Side-chain replacements in a minibinder against a mycobacterial carboxyltransferase domain

The target was the N-terminal CoA carboxyltransferase domain of the biotin-dependent acetyl-/propionyl-coenzyme A carboxylase beta6 subunit from Mycobacterium bovis.

Target sequence: MTIMAPEAVGESLDPRDPLLRLSNFFDDGSVELLHERDRSGVLAAAGTVNGVRTIAFCTDGTVMGGAMGVEGCTHIVNAYDTAIEDQSPIVGIWHSGGARLAEGVRALHAVGQVFEAMIRASGYIPQISVVVGFAAGGAAYGPALTDVVVMAPESRVFVTGPDVVRSVTGEDVDMASLGGPETHHKKSGVCHIVADDELDAYDRGRRLVGLFCQQGHFDRSKAE

Starting minibinder sequence: GFGDAFLRASTAAEKAVVILTDLVEELREAEREARTPRERRAYRRLRQAARRFRQSVRREARRNGGLSHKEVYRFIAAAFFRLAEIWESS

Folding the sequences together gives this model.
């Protein structure tokens, strides 16, 4: 019964709004923004997941379709640095507008810095991706490499057309199934968990945070 | 635990190959659509560099019986840093 009131999230928010999505992921009332909202295409926050401190970022599908540039990548890197310092899990919530990587050549170095942050996190804190919409180009590469990837059934992760999937898996796929959770779960190996819907994808992400805590990555009795 | 997975190192290497293959194809498209010979040569150099990183991933995975996630992150980060260098010098 402890859900956020509409006015705390915003009454006329687009369902793609990153604050709404972060609020749906974190415990009620626990969202603390890591930076002021801007037009970078990314919103990062801290909060709790069943009482476990967690850092998350969400692509802002309402800004240029969720495209990420230098500023958006900087927010992701800062979120990673915060999670590493706190020894907290980091969660990426992905729904980008599908900007092609070649259109973002000015952000190539910044994308490299995101992957470098992933290196620093690897083996140290859990990295979870929750894909809830369309993700292509750079937005597809991030989720593909984290420790666990959860996909909502309507989400799509496009790495290219059927020929690329076939060259990796040896199987033909049609355009209707291209980039979907079943293809990535069964054929490409990108998707680890297929959720029933967007809210279930958040619930599964929340359960993963709990599982990583129980595996000894984080001792809750000592997390003062 | 969860990480004993599913041929963990080979899964990571396959993910890297998928990413680098997508990058090669995106750059090939950019090369075809380039407005000037200078831009075309720049995109071609980016494409060639991405292909070399993909070859390196495949070679290293075969030699070592797979790659760890951290090794994959290193290949991908290095690829983007190298592409940025090539673009800035073009």
């Amino acid at each position: 019964m402890t859900i956020m009131a509409p006015e705390a999230v915003g009454e006329s928010l687009d369902p793609r709004d990153p604050l709404l999505r972060l609020s749906n992921f974190f415990d009620d009332g626990s969202v603390e923004l890591l930076h002021e909202r801007d037009r970078s295409g990314v919103l990062a926050a801290a909060g709790t997941v069943n009482g476990v401190r967690t850092i998350a970022f969400c692509t802002d599908g309402t800004v240029m379709g969720g495209a990420m540039g230098v500023e958006g990548c900087t927010h992701i890197v800062n979120a990673y640095d915060t999670a590493i310092e706190d020894q907290s899990p980091i969660v990426g919530i992905w729904h980008s507008g599908g900007a092609r990587l070649a259109e973002g050549v000015r952000a190539l170095h910044a994308v490299g810095q995101v992957f470098e942050a992933m290196i620093r996190a690897s083996g140290y804190i859990p990295q979870i991706s929750v894909v809830v919409g369309f993700a292509a180009g750079g937005a597809a590469y991030g989720p593909a490499l984290t420790d666990v990837v959860v996909m909502a059934p309507e989400s799509r992760v496009f790495v290219t057309g059927p020929d690329v999937v076939r060259s990796v898996t040896g199987e033909d796929v049609d355009m209707a199934s291209l980039g979907g959770p079943e293809t990535h779960h069964k054929k490409s190996g990108v998707c680890h968990i297929v959720a029933d819907d967007e809210l279930d994808a958040y619930d599964r992400g929340r359960r993963l945070v709990g599982l990583f805590c129980q595996q000894g990555h984080f001792d809750r009795s000592k997390a003062e | 635990g969860f990480g004993d997975a599913f041929l963990r190192a080979s899964t990571a290497a396959e993910k890297a190959v998928v990413i680098l293959t997508d990058l090669v194809e995106e750059l090939r498209e950019a090369e075809r659509e380039a407005r000037t010979p200078r831009e075309r040569r720049a995109y071609r150099r980016l494409r060639q560099a991405a292909r070399r990183f993909r070859q390196s991933v495949r070679r290293e995975a075969r030699r070592n019986g797979g790659l760890s996630h951290k090794e994959v992150y290193r290949f991908i980060a290095a690829a983007f840093f190298r592409l940025a260098e090539i673009w800035e010098s073009s």

All structures were modelled, and every verdict on binding is a prediction drawn from them, not a measurement.

1. Replacement of Trp87 to Ile, in the binder's fourth helix, was strongly disfavored by the calculation. The indole had rested against target Val105, and with isoleucine the binder could not be placed reliably. Since both residues are hydrophobic, the reach or flat surface of the ring probably mattered. The starting design remained the current lead.

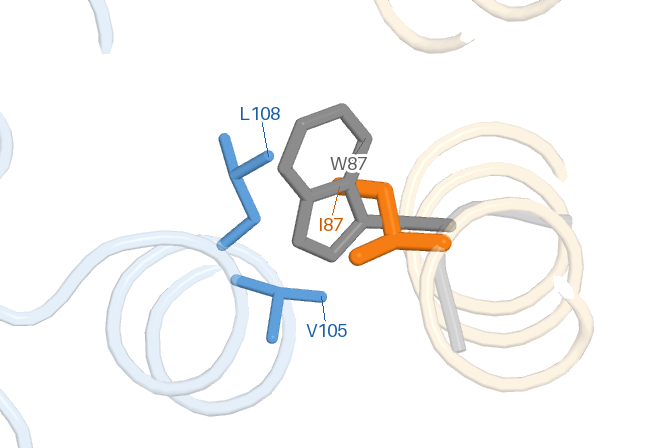
Binder Trp87 to Ile, with the old side chain in gray, the new one in orange, and target Val105 and Leu108 in blue. Dashes in these pictures mark polar contacts in a single prediction; the text counts only contacts that most of the models share.

2. With Asp4 to Glu in the first helix and Phe81 to His in the fourth, the modelled interface improved slightly. Asp4 had lacked a consistent partner, whereas the longer glutamate reached target Phe158. His81 lay against target His109, Gly112 and Glu116, as phenylalanine had, and gave up Gln113, but added hydrogen bonds to His109 and Glu116. An imidazole plausibly suited this polar patch, although the binder also shifted and neither replacement was tested alone. Both were carried forward.

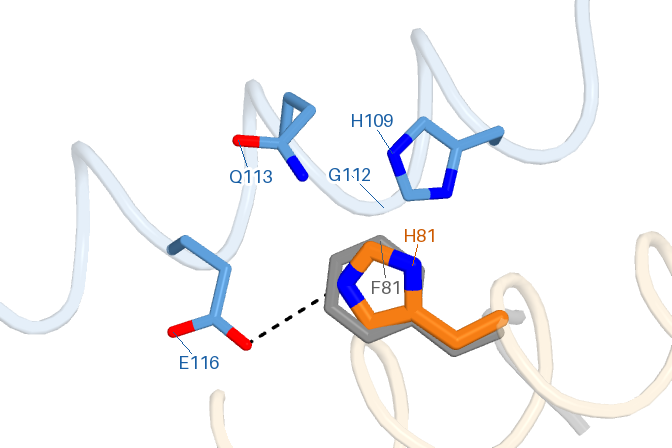
Binder Phe81 to His, beside target His109, Gly112, Gln113 and Glu116.

3. The variant combining Thr11 to Tyr, in a loop, with Ile19 to Trp, in the second helix, underperformed badly in silico. Thr11 had only grazed target Ser188 and Val190, while Ile19 had fitted against target Tyr141 and Leu145. No dependable binding arrangement emerged. Tryptophan may have been too bulky for that space, but the tyrosine could also have been responsible.

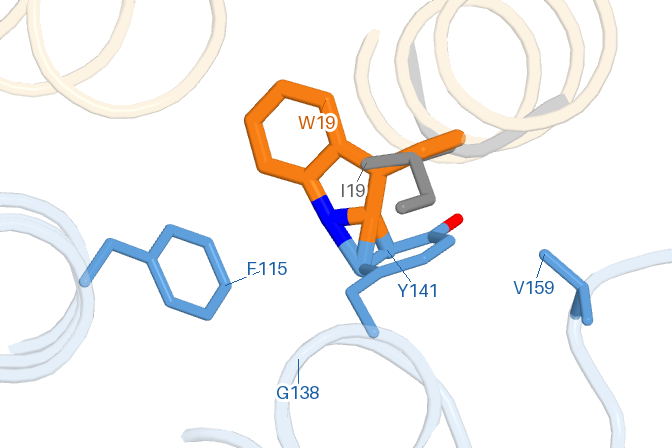
Binder Ile19 to Trp, with the old binder overlaid on the new pose, near target Phe115, Gly138, Tyr141 and Val159.

4. Gly3 to Val in the first helix and Lys70 to Arg in the fourth made the design less likely to bind, by the model. Gly3 had skimmed target Phe134, whereas valine met Met151, Ser167 and Val168. Arg70 retained lysine's association with target Ile119 and Ser122 and added a salt bridge to Glu224. The binder moved, however, and its Phe2 and Leu7 lost hydrophobic contacts. Those losses may have outweighed the gains, and neither replacement was kept.

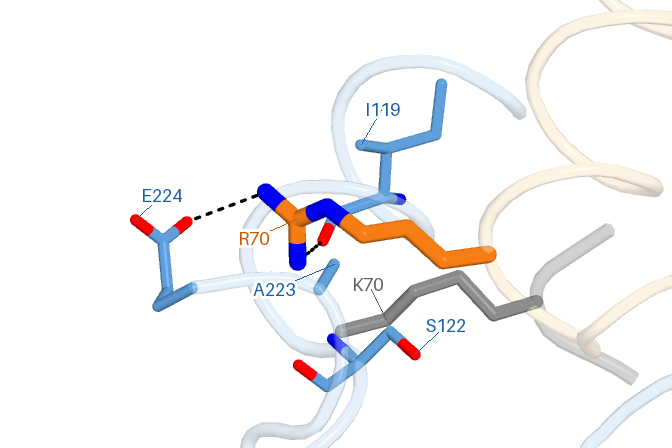
Binder Lys70 to Arg, with target Ile119, Ser122, Ala223 and Glu224.

5. Ile76 to Phe, in the fourth helix, outperformed the current lead in silico. Isoleucine had touched target Phe115, and phenylalanine spanned both Phe115 and Leu145. Nearby, binder Phe80 gained contact with target Phe115 and Gly138, although binder Phe2 lost contacts elsewhere. The larger ring appeared to fill this hydrophobic region more completely. Phe76 joined Glu4 and His81 in the current lead.

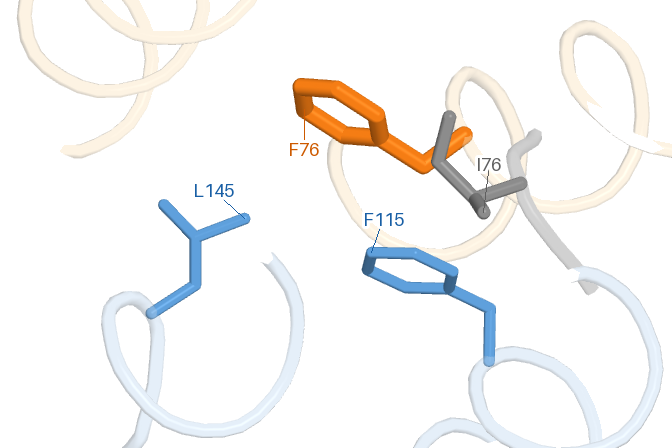
Binder Ile76 to Phe, with target Phe115 and Leu145.

6. On replacement of Leu23 to Met in the second helix, the modelled interface deteriorated sharply. Leucine had lain against target Leu101 and Tyr141, with a hydrogen bond from its backbone to the tyrosine. Methionine kept only Leu101, and in the altered pose binder Lys15 lost target Val190 and His192. The branched shape of leucine seemed to provide a fit that a flexible chain of similar size could not. Leucine stayed.

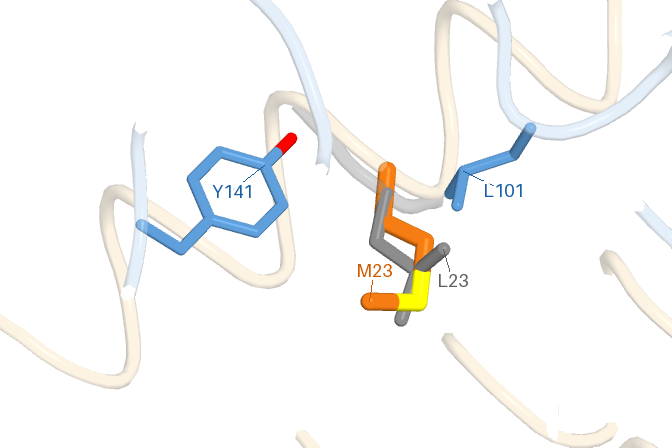
Binder Leu23 to Met, beside target Leu101 and Tyr141.

7. The calculation heavily disfavored the pairing of Glu33 to Tyr in the second helix with Phe80 to Ala in the fourth. Glu33 had formed a salt bridge with target Arg100, and Phe80 had nestled among target Leu108, Val111, Phe115, Gly138 and Tyr141. Without the charge and the ring, the model found no convincing complex. An emptied hydrophobic pocket was a likely cause, though its effect could not be separated from that of the lost ion pair.

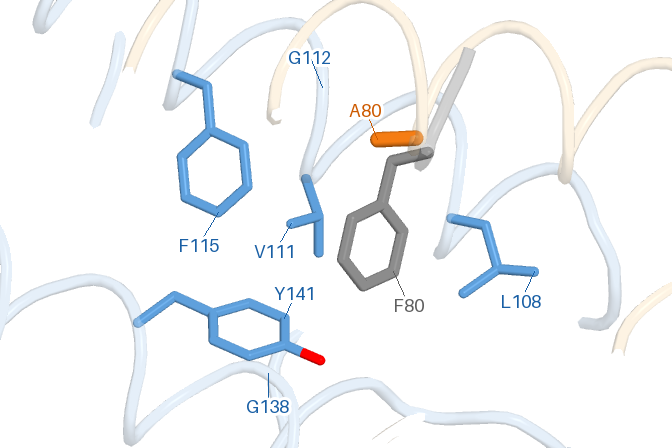
Binder Phe80 to Ala, among target Leu108, Val111, Gly112, Phe115, Gly138 and Tyr141.

8. Leu27 to Phe, in the second helix, performed about level with the current lead in silico. The side chain exchanged target Leu101 for Ala102. As the binder shifted, its N-terminus gained contacts, while its Glu29 lost a salt bridge to target Arg100 and its Leu23 lost packing against target Tyr141. These changes may have cancelled out, and leucine was retained.

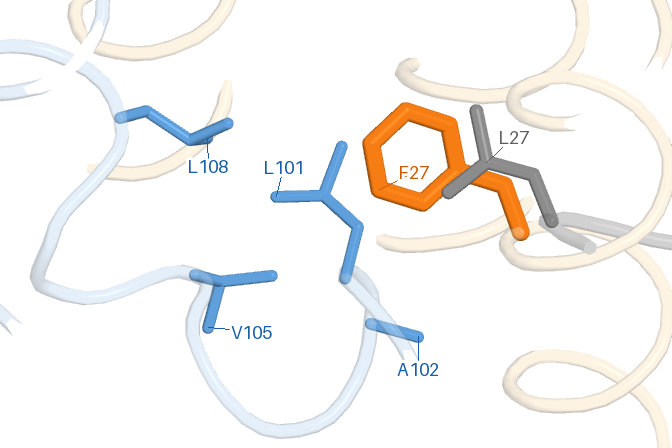
Binder Leu27 to Phe, near target Leu101, Ala102, Val105 and Leu108.

9. With Phe2 to Tyr in the first helix and Ala9 to Val in the following loop, the design was about as likely to bind as before, by the model. Phe2 had contacted target Phe158, whereas tyrosine, in a changed pose, merely brushed Arg207 and Leu211. Ala9 had been at the edge of target His192, and valine found no lasting partner. The indifferent result suggested that these positions contributed little. The current lead was unchanged.

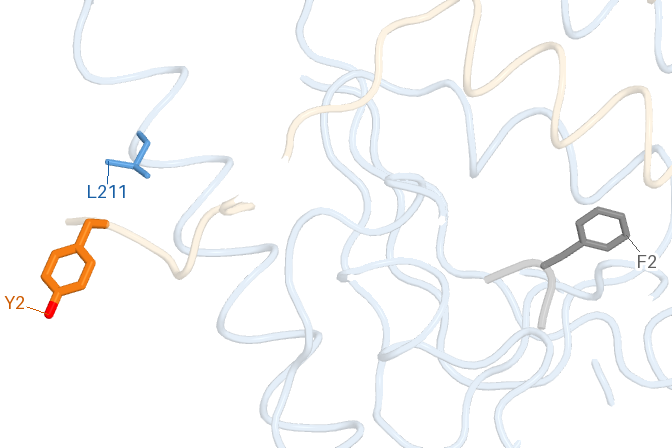
Binder Phe2 to Tyr, with the old binder superimposed on the new pose, near target Leu211.

10. Leu7 to Asn in the first helix, together with Asp22 to Met in the second, caused a large deterioration of the modelled interface. Leu7 had rested on target Met151 and His192, and asparagine held neither. Asp22 had hydrogen-bonded to target Tyr141 and adjoined Phe158 and Thr160, while methionine, in the displaced binder, met only Val159. Losing a good acceptor for the tyrosine hydroxyl was plausibly costly, as was losing the leucine's nonpolar surface. Both replacements were dropped.

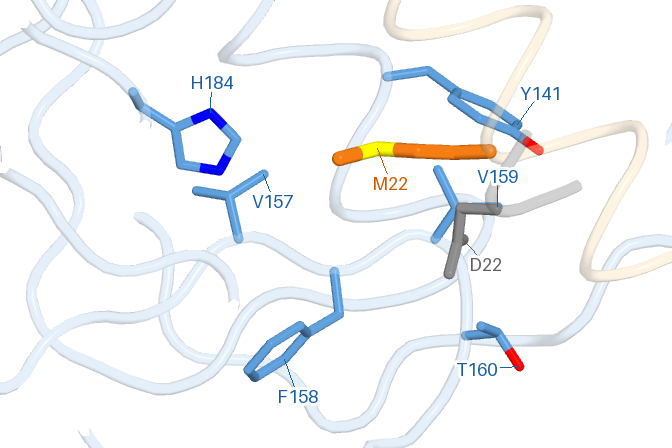
Binder Asp22 to Met, with target Tyr141, Phe158, Val159 and Thr160 among the residues drawn.

11. A variant carrying Leu7 to Asn with Ala77 to Asn, in the fourth helix, was far less likely to bind, by the model. Ala77 had sat in light contact with target Gly112, Phe115, Glu116 and Ile119, and the variant had no trustworthy placement. A larger, polar side chain may have been hard to accommodate there. However, this variant and the previous one both removed Leu7, which could have accounted for either result.

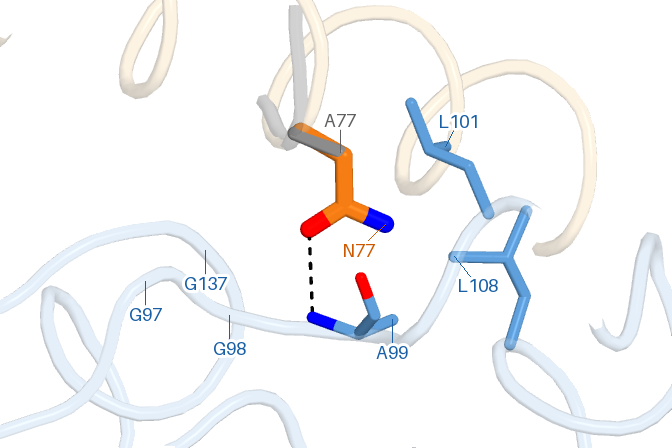
Binder Ala77 to Asn, with the old binder overlaid on the new pose, near target Gly97, Gly98, Ala99, Leu101, Leu108 and Gly137.

12. Tyr43 to Glu in the third helix, combined with Trp87 to Ile, underperformed by a wide margin in silico. The aromatic residues had covered target Ala102 and Val105, respectively, and without them the binder's position was uncertain. Trp87 to Ile had already been very damaging alone, so the variant revealed little about glutamate at position 43.

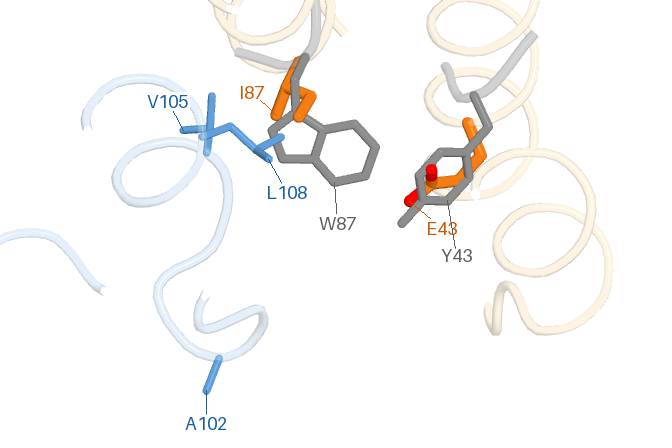
Binder Trp87 to Ile and Tyr43 to Glu, with target Ala102, Val105 and Leu108.

13. Leu67 to Tyr, in the loop before the fourth helix, was strongly disfavored by the calculation. Leucine had made only glancing contact with target Lys187, and tyrosine had no regular partner. The binder settled differently, separating its Phe6, Leu7 and Lys15 from target Ala144, Met151 and Val190, respectively. The local contacts did not explain so large an effect. Leu67 was kept.

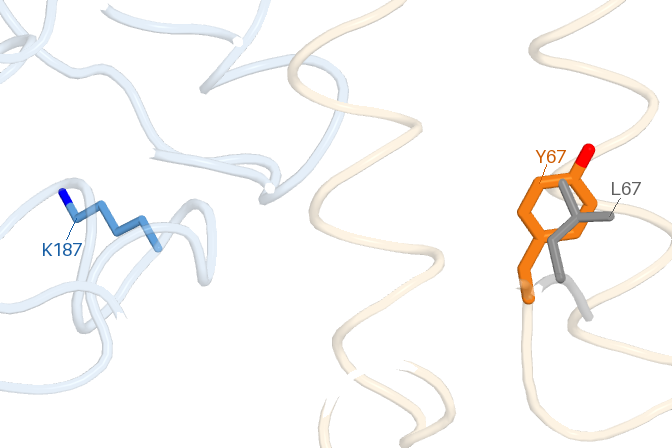
Binder Leu67 to Tyr, near target Lys187.

14. Ala12 to Ile in the second helix and Ser68 to Thr in the loop before the fourth were slightly favored by the calculation. Alanine had scarcely reached target Leu145 and Val190, whereas isoleucine packed against Leu145. Ser68 had grazed target Lys187, and threonine made no persistent contact. Binder Ala77 and His81 gained target Phe115 and Gln113, respectively, while binder Leu7 lost target Met151. Fuller coverage of Leu145 was a reasonable explanation, though the replacements were not separated. Both were carried forward.

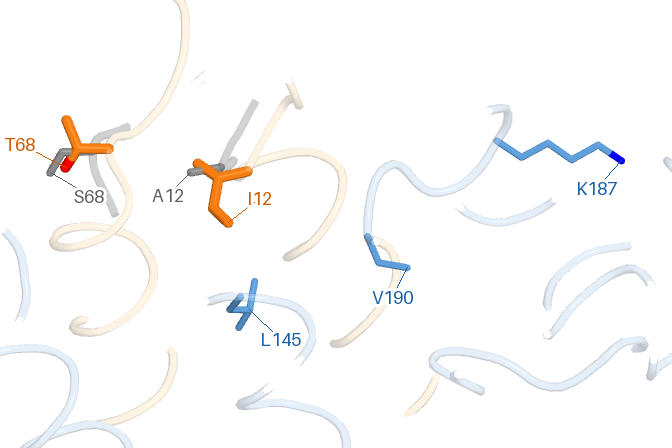
Binder Ala12 to Ile and Ser68 to Thr, with target Leu145, Lys187 and Val190.

The best design overall contained Asp4 to Glu, Ala12 to Ile, Ser68 to Thr, Ile76 to Phe and Phe81 to His. It far outperformed the starting design in silico, and its interface was predicted with confidence.

Final sequence: GFGEAFLRASTIAEKAVVILTDLVEELREAEREARTPRERRAYRRLRQAARRFRQSVRREARRNGGLTHKEVYRFFAAAFHRLAEIWESS

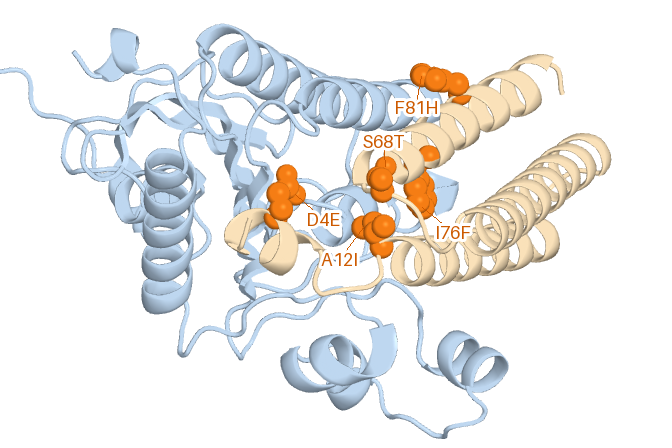
The whole final complex, with the target in pale blue, the binder in pale orange, and side chains that differ from the start as orange spheres.

The predictions favored a binder whose second and fourth helices covered the target's hydrophobic surface around Leu108, Phe115, Tyr141 and Leu145. Aromatic side chains at binder positions 73, 76 and 80 and aliphatic ones at 12, 19 and 23 supplied this packing, and Trp87 extended it to target Val105. Single replacements gave the clearest support to phenylalanine at 76, leucine at 23 and tryptophan at 87. Around this core, the preferred design matched polar groups: binder Lys15 with target His192, binder Asp22 with target Tyr141, binder Glu33 with target Arg100, and binder His81 with target His109 and Glu116.

The calculations argued against isoleucine at binder position 87, methionine at 23 and tyrosine at 67. With less certainty, because the replacements came in pairs, they also argued against shrinking Phe80, enlarging Ile19, removing the carboxylates at 22 and 33, or placing asparagine at 7 or 77. New contacts made by the binder's N-terminus were a poor guide to predicted binding, since they appeared in favored and disfavored variants alike.